User: The target is the hydrogen peroxide-inducible genes activator from Kingella kingae: MDITQLKAFITVAHTQNLTQAAEKLFLSQPAVSAQIKAIENDVGTPLFTRTNNGMQLTRAGEVLLPEAESLLQHKHRLEVFAQTLSEHYVQNIQLGLIHPINSNKVSVLTQHIMQT

The starting binder is an antibody Fv: VH: QVQLQESGPGLVKPSETLSLTCTVSGGSDPGKEKIWGWIRQPPGKGLEWIGSILNKGRSRYNPSLKSRVTISVDTSKNQFSLKMNSMTAADTAVYYCARTLSLSDFSDIDFFFVPFKYWGQGTLVTVSS VL: QSALTQPPSVSGAPGQRVAISCTGSSANVSRWVNVHWYQQLPRTAPKLLIYGLQFRPSGVPDRFSGSQSGTSASLVITGLQPEDEADYFCQSYDFKNDELVFGTGTKVTVL

Modelled complex:
């Protein structure tokens, strides 16, 4: 179960339509169907029922949806938090640099910070 | 810090094309993906999304405006633009450019889930003879 | 056209709790993926206040909180302060109409 499958699951849950979901995901309808089948196999039960009115969540799908959305929301929060860590480290390193004798060690540390 | 600034005419005649540019300055978050958008607000009213430019230059537009809106980006100038054809008095509004949170593992479907974090100051566009 | 309906106004005295609802009106689709909230002070641009239903960006006081129940989302302000007097907008995405939608807006007045 990966983040791409979860995004596909969330998208199909909200569109209730594989064709509309495929358009939003920039995927073919068979590719979206394969993503849904993969997550259903991983969970071990159907998450959707195909009806005349489109794709409807099963009971299991209804329980999974808020968890999948919560996971995606936490991923976004983690990335926002990670951005503040970069700003914090750069500021602290600038305040803490007080060793003109070891300029090579400062250069190596600066290169490491820039690469992350 | 990231800063956005709208520029363009404050007065547009009916039936003419509005052209606005958003200039981005400050920290750019290199190596991270972002989505750029245009939002407008008629005086004393609510916010209306106009459209966004997604990863690889793909765009999404408000369905009610889609036929007359084009959004483009010039990464070499750190600018993105709005063109809106056939302006009417109903298009009088403050126009904002905005940018989403930066994501390292970003795809176009994140457009559905991420907020606009950074906003320009807004520019009033009046449509009048 | 999709709409996210908010009360036009709410008011409270300093220190009180106010809540702002954000309710979808579209039939046949679930609308609440990631509800975000923006604060707009007079004559300023909107500012992100709450994202992903409940998360606060750095610099937003913990007296602001968000939640969702069913087809409705809420922004709650506890310990209301004079500087909280502003317009508040929710925002979500309408998957049926392929449209990013802002709520109708709520003016918070501090008495």
């Amino acid at each position: 179960m990966d983040i791409t499958q979860l995004k596909a699951f969330i998208t199909v849950a909200h569109t209730q339509n594989l064709t509309q979901a495929a358009e939003k995901l920039f995927l073919s309808q068979p590719a979206v169907s394969a993503q849904i089948k993969a997550i259903e196999n991983d969970v071990g039960t159907p998450l959707f029922t195909r009806t005349n009115n489109g794709m409807q969540l099963t009971r299991a799908g209804e329980v999974l949806l808020p968890e999948a959305e919560s996971l995606l929301q936490h991923k976004h929060r983690l990335e926002v938090f990670a951005q503040t860590l970069s700003e914090h480290y750069v500021q602290n390193i600038q305040l803490g640099l007080i060793h003109p004798i070891n300029s090579n060690k400062v250069s190596v540390l600066t290169q490491h910070i820039m690469q992350t | 810090q990231v800063q956005l600034q709208e520029s363009g005419p404050g007065l547009v005649k009916p039936s003419e094309t509005l052209s606005l540019t958003c200039t981005v300055s400050g920290g750019s978050d290199p190596g991270k993906e972002k989505i750029w958008g245009w939002i407008r607000q008629p005086p004393g009213k609510g916010l209306e999304w106009i459209g966004s430019i997604l990863n690889k230059g793909r765009s999404r537009y408000n369905p009610s405006l889609k036929s007359r809106v084009t959004i483009s980006v010039d990464t070499s100038k750190n600018q993105f633009s709005l063109k809106m054809n056939s302006m009417t008095a109903a298009d009088t509004a403050v126009y904002y450019c905005a940018r989403t949170l930066s994501l390292s593992d970003f795809s176009d479907i994140d457009f559905f889930f991420v907020p606009f974090k950074y906003w320009g100051q807004g520019t009033l566009v009046t449509v009048s003879s | 056209q999709s709409a996210l309906t908010q009360p036009p106004s709410v008011s409270g005295a300093p220190g009180q709790r106010v809540a702002i609802s954000c309710t979808g009106s579209s039939a046949n689709v679930s609308r609440w993926v990631n509800v975000h909230w923006y604060q707009q002070l007079p004559r300023t641009a909107p500012k992100l206040l709450i994202y992903g239903l409940q998360f606060r960006p750095s610099g937003v006081p913990d007296r602001f909180s968000g939640s969702q129940s069913g087809t409705s989302a809420s922004l709650v302000i506890t310990g209301l302060q004079p500087e909280d007097e502003a317009d508040y907008f929710c925002q979500s995405y309408d998957f049926k109409n392929d449209e990013l939608v802002f709520g109708t807006g709520t003016k918070v007045t501090v008495l």

Where do they meet?

Expert: On a mostly helical surface. Numbering is sequential along each chain; H: and L: mark the heavy and light chains, and target residues have no prefix. CDR-H3 covers K7, I10, L72, H76 and V80, while the light chain meets H14, K24, Q73 and R77. Every structure and binding verdict here comes from computation, not experiment.

User: L:N28D with L:K96Y: good idea or bad idea for binding?

Expert: Neither, really. Predicted binding holds steady. Neither original residue has a lasting target contact, and their replacements only graze Q16 and H14, respectively. Elsewhere, Q73 trades a hydrogen bond with L:N34 for one with the H:F113 backbone, and L:S30 gains one to Q16. The starting design remains the parent sequence.

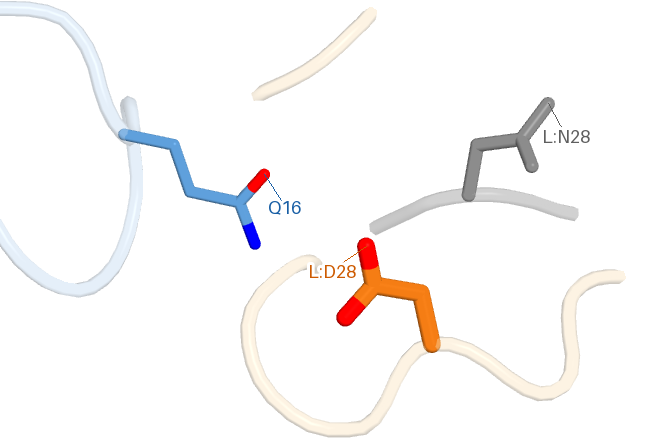
L:N28D near Q16, with the old binder laid onto the new pose, the old side chain gray, the new one orange and target residues blue. Each close-up shows one of several predicted models, with close polar atoms joined by dashes; the discussion ignores those that don't recur across predictions.

User: With L:R31G and L:Y51I, would you call the candidate stronger or weaker?

Expert: Much weaker, by prediction. In the parent sequence, L:R31 brushes H14 and framework residue L:Y51 lies against R77. Losing that aromatic surface or loosening CDR-L1 with glycine could matter, but the candidate cannot be placed reliably, so its contacts offer no explanation.

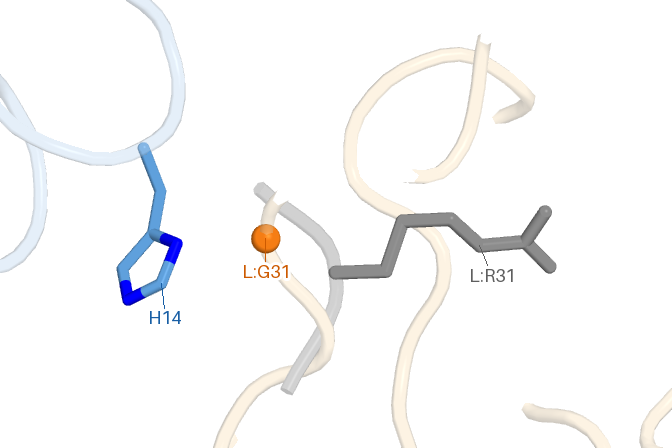
L:R31G, shown with the target's H14.

User: Does binding survive H:L101Y and L:L53T intact?

Expert: Yes, it is predicted to stay about level. Tyrosine covers V80 as leucine does, suggesting room for either, and L:T53 skims Q73 where leucine has no stable contact. The parent sequence stays.

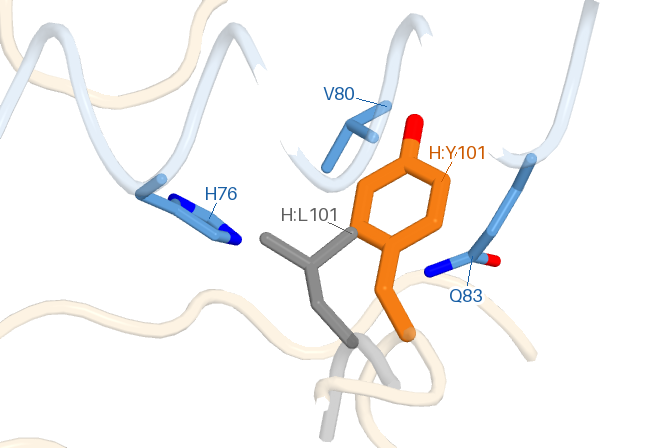
H:L101Y with the target's H76, V80 and Q83.

User: State how H:D108G and L:S30R alter the interaction.

Expert: The predicted interaction is enhanced. In CDR-H3, H:D108 rests against F26, whereas glycine makes a backbone-to-backbone hydrogen bond with K24, perhaps because it lets the loop bend more freely. In CDR-L1, serine's faint touch on H14 gives way to an arginine without a steady partner. Neither substitution is tested alone, and both enter the parent sequence.

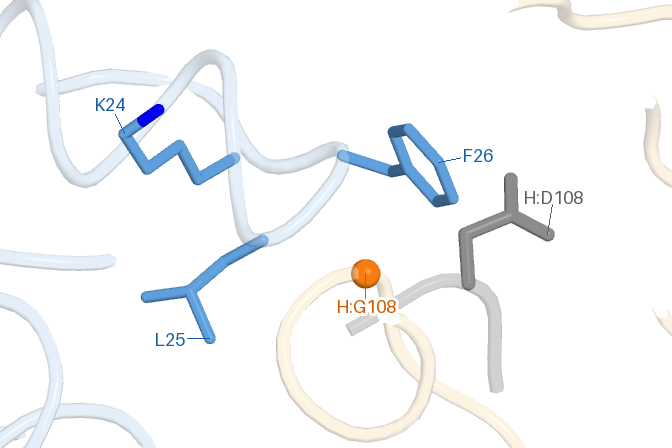
H:D108G with the target's K24, L25 and F26.

User: Do H:S104K and H:G108F give the target a stronger partner?

Expert: No, a weaker one is predicted. H:S104 hydrogen-bonds to E79 through its backbone, while lysine hardly reaches E79 despite the complementary charge. H:F108 keeps the K24 backbone bond and adds packing against K24 and F26, so the lost E79 bond may be the cost.

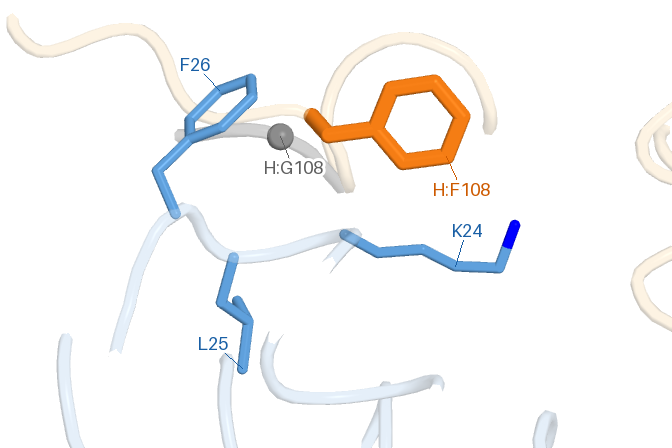
H:G108F with the target's K24, L25 and F26.

User: H:S104K with L:G52L: good idea or bad?

Expert: Bad idea; computed binding drops. In CDR-L2, leucine turns glycine's slight Q73 contact into a backbone hydrogen bond and packing against Q73 and H76. However, the E79 bond disappears again, and H:F113 leaves I10. Two setbacks cast suspicion on H:S104K without isolating it.

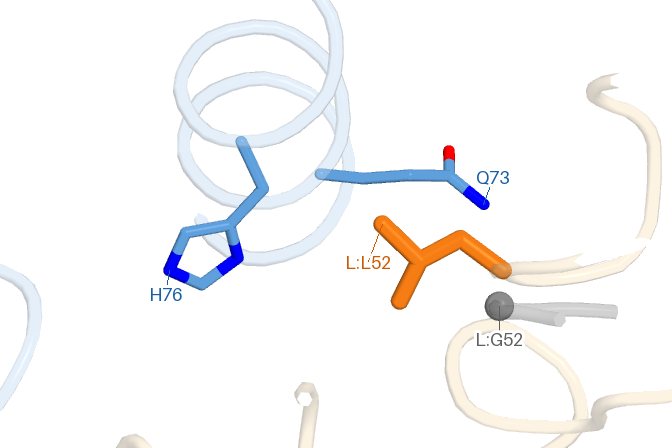
L:G52L with the target's Q73 and H76.

User: Would H:G108Y and L:Y51Q make a stronger or weaker binder?

Expert: Weaker, as modelled. H:Y108 leans on K24 but lacks glycine's backbone bond. L:Y51 packs against R77 and V80, whereas glutamine only brushes Q73, H76 and V80. A broad ring probably covers the arginine and valine better than a flexible amide does.

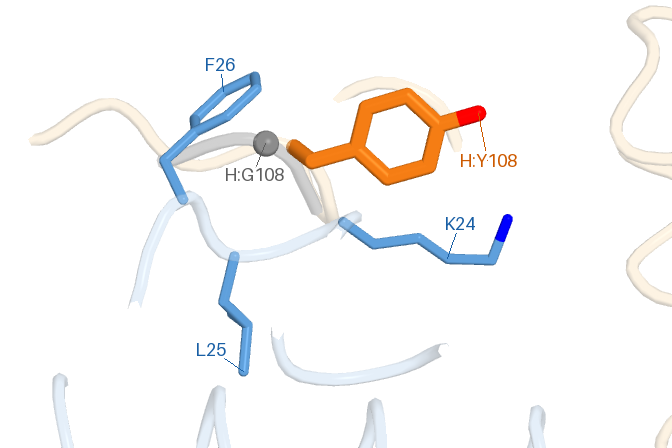
H:G108Y with the target's K24, L25 and F26.

User: Does binding survive L:Y51G and L:F95Y intact?

Expert: No, it is predicted to weaken sharply. Glycine gives up the R77 and V80 packing, while L:Y95 keeps phenylalanine's H14 and K24 contacts and adds T15. The pose shifts, and H:D105 gains a salt bridge to K75 but sits near the similarly charged E79. Removing the L:Y51 ring may deprive the interface of a support.

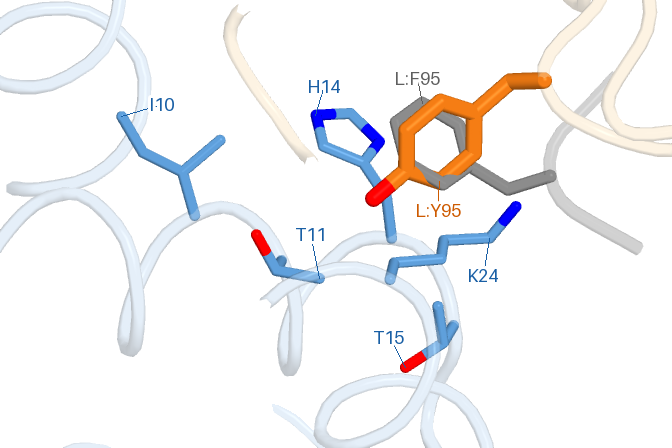
L:F95Y with the target's H14, T15 and K24.

User: How do L:R31N and L:D98L alter the interaction?

Expert: The computed interaction is greatly diminished. L:R31 lies against H14, while asparagine merely grazes E69. In CDR-L3, leucine still touches K24 but cannot replace aspartate's salt bridge. Either loss could contribute, as could H:F113 coming off I10.

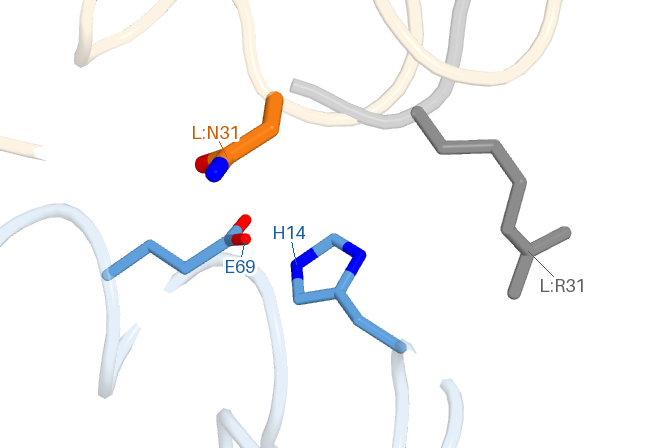
L:R31N with the target's H14 and E69, the old binder laid onto the new pose.

User: Is a candidate with H:S107Y and H:G108R a stronger partner?

Expert: No, a far weaker one is expected. Serine lightly touches K7, L25 and F26, while tyrosine settles against K7. Arginine rests on F26 but forfeits glycine's K24 backbone bond. Two bulky neighbours may distort this stretch of CDR-H3.

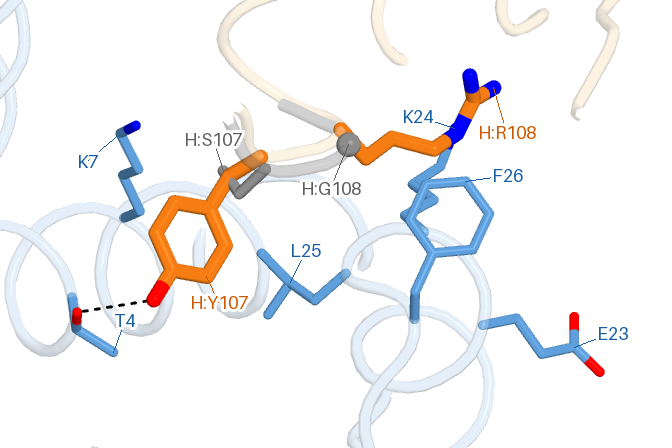
H:S107Y and H:G108R with the target's K7, K24, L25 and F26.

User: L:V33T with L:L53N: good idea or bad?

Expert: Good idea; predicted affinity rises. Valine presses against E69, whereas the similarly sized threonine hydrogen-bonds to it and keeps the backbone bond to Q73. A hydroxyl plausibly suits that carboxylate better than a methyl does. L:N53 adds a faint Q73 contact that leucine lacks and may also contribute. Both join the parent sequence.

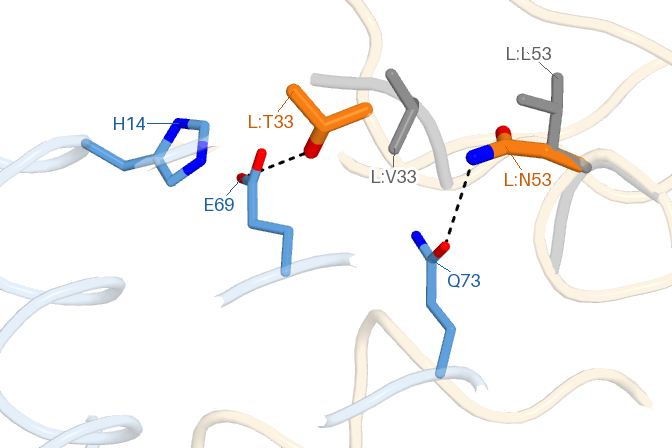
L:V33T and L:L53N with the target's H14, E69 and Q73.

User: With H:L103I and H:F113M, is the result stronger or weaker?

Expert: Neither; the prediction is comparable to before. Isoleucine reduces leucine's H76 and E79 packing to a light touch on E79, and methionine keeps phenylalanine's L72 contact but not I10. New contacts, including a hydrogen bond from H:S107 to K7, may compensate. Neither substitution is kept.

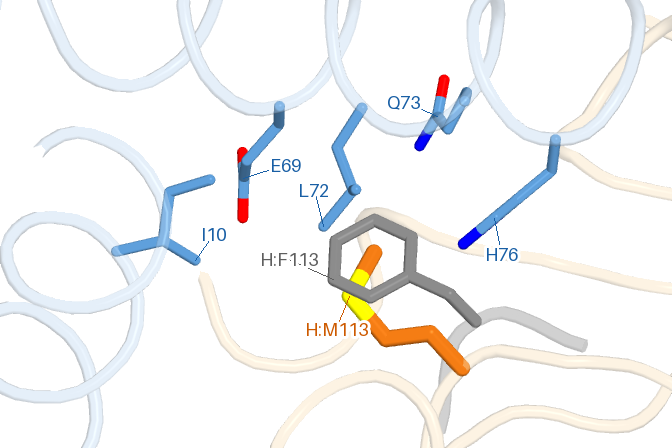
H:F113M with the target's I10, L72, Q73 and H76.

User: Does binding survive H:S102P and L:F95L intact?

Expert: Yes, and it is predicted to improve. Leucine retains phenylalanine's H14 and K24 packing, adding T11 and a backbone hydrogen bond to K24. Proline loses serine's backbone bond to Q83 and has no stable contact, though it may stiffen CDR-H3. H:F112 gains H14 and E69, while H:S104 loses its E79 backbone bond, which therefore seems dispensable here. Both substitutions carry forward, with their contributions unresolved.

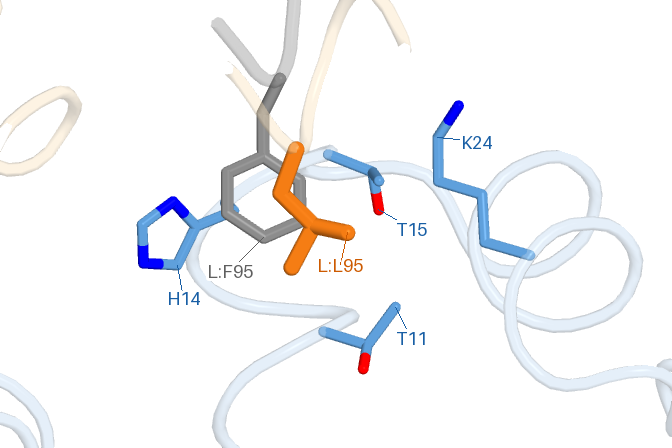
L:F95L with the target's T11, H14, T15 and K24.

User: State how H:F106P and L:L95R alter the interaction.

Expert: The modelled interaction is greatly diminished. Proline abandons phenylalanine's packing against F26. Arginine lies against H14 and hydrogen-bonds to it, but loses leucine's T11 and K24 contacts. H:R60 also ends up near K24, so positive charge around that lysine may compound the lost packing.

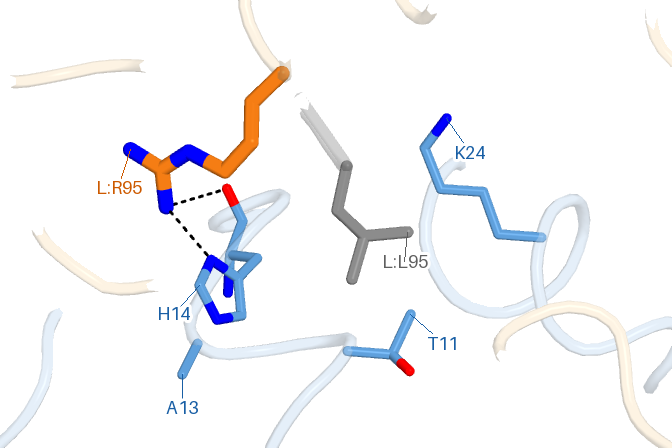
L:L95R with the target's T11, A13, H14 and K24.

User: Do H:L101F and H:I109L give the target a stronger partner?

Expert: No, an equivalent one, by prediction. H:F101 still covers V80, and H:L109 still meets K7 and I10, consistent with both sites accepting similar hydrophobic groups. H:R60 gains a salt bridge to E23, while H:F112 loses H14 and E69. The parent sequence stays.

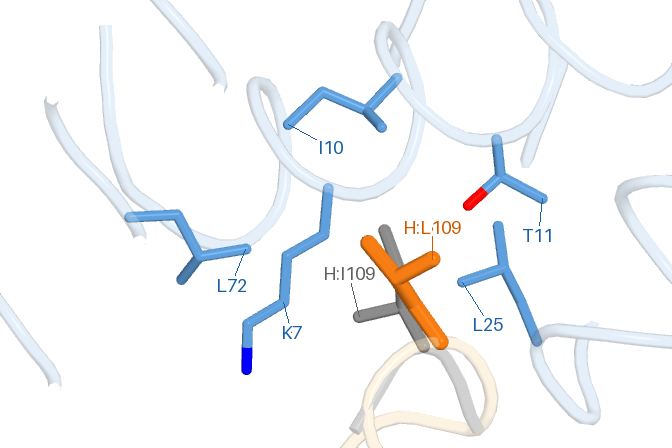
H:I109L with the target's K7, I10, T11, L25 and L72.

User: Which design is best overall?

Expert: The one carrying H:S102P, H:D108G, L:S30R, L:V33T, L:L53N and L:F95L. It is predicted to bind far better than the starting design, and its modelled interface is confident. Here L:R30 lies against L57 and L65 and forms a salt bridge with E62.

Its sequence is: VH: QVQLQESGPGLVKPSETLSLTCTVSGGSDPGKEKIWGWIRQPPGKGLEWIGSILNKGRSRYNPSLKSRVTISVDTSKNQFSLKMNSMTAADTAVYYCARTLPLSDFSGIDFFFVPFKYWGQGTLVTVSS VL: QSALTQPPSVSGAPGQRVAISCTGSSANVRRWTNVHWYQQLPRTAPKLLIYGNQFRPSGVPDRFSGSQSGTSASLVITGLQPEDEADYFCQSYDLKNDELVFGTGTKVTVL

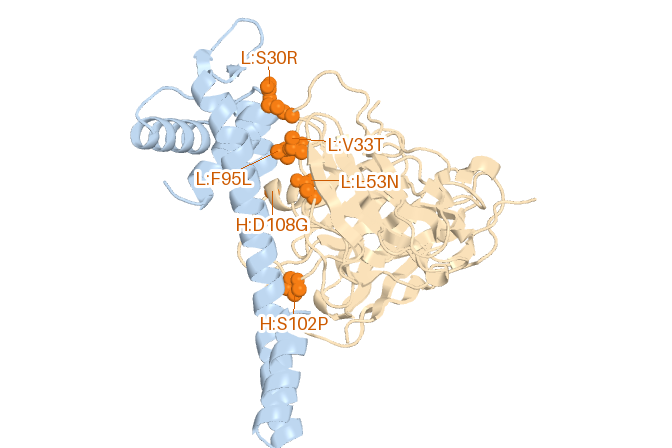
The final complex, with the target pale blue, the binder pale orange and side chains that differ from the start as orange spheres.

User: What does this target want from a binder?

Expert: The predictions favor a largely hydrophobic CDR-H3, with H:L101 on V80, H:F106 on F26, H:I109 on K7 and I10, and H:F113 on L72. Aromatics are tolerated at H:101, leucine at H:109 and methionine at H:113, while H:108 appears to prefer glycine.

On the light chain, they favor tyrosine at L:51 against R77 and V80, a small hydroxyl at L:33 for E69, and hydrogen bonds to Q73. Around K24, they favor leucine at L:95 and an acid at L:98.

They argue against bulk at H:108, lysine at H:104, proline at H:106, arginine at L:95, and removing L:R31, L:Y51 or L:D98, although each warning rests on paired substitutions.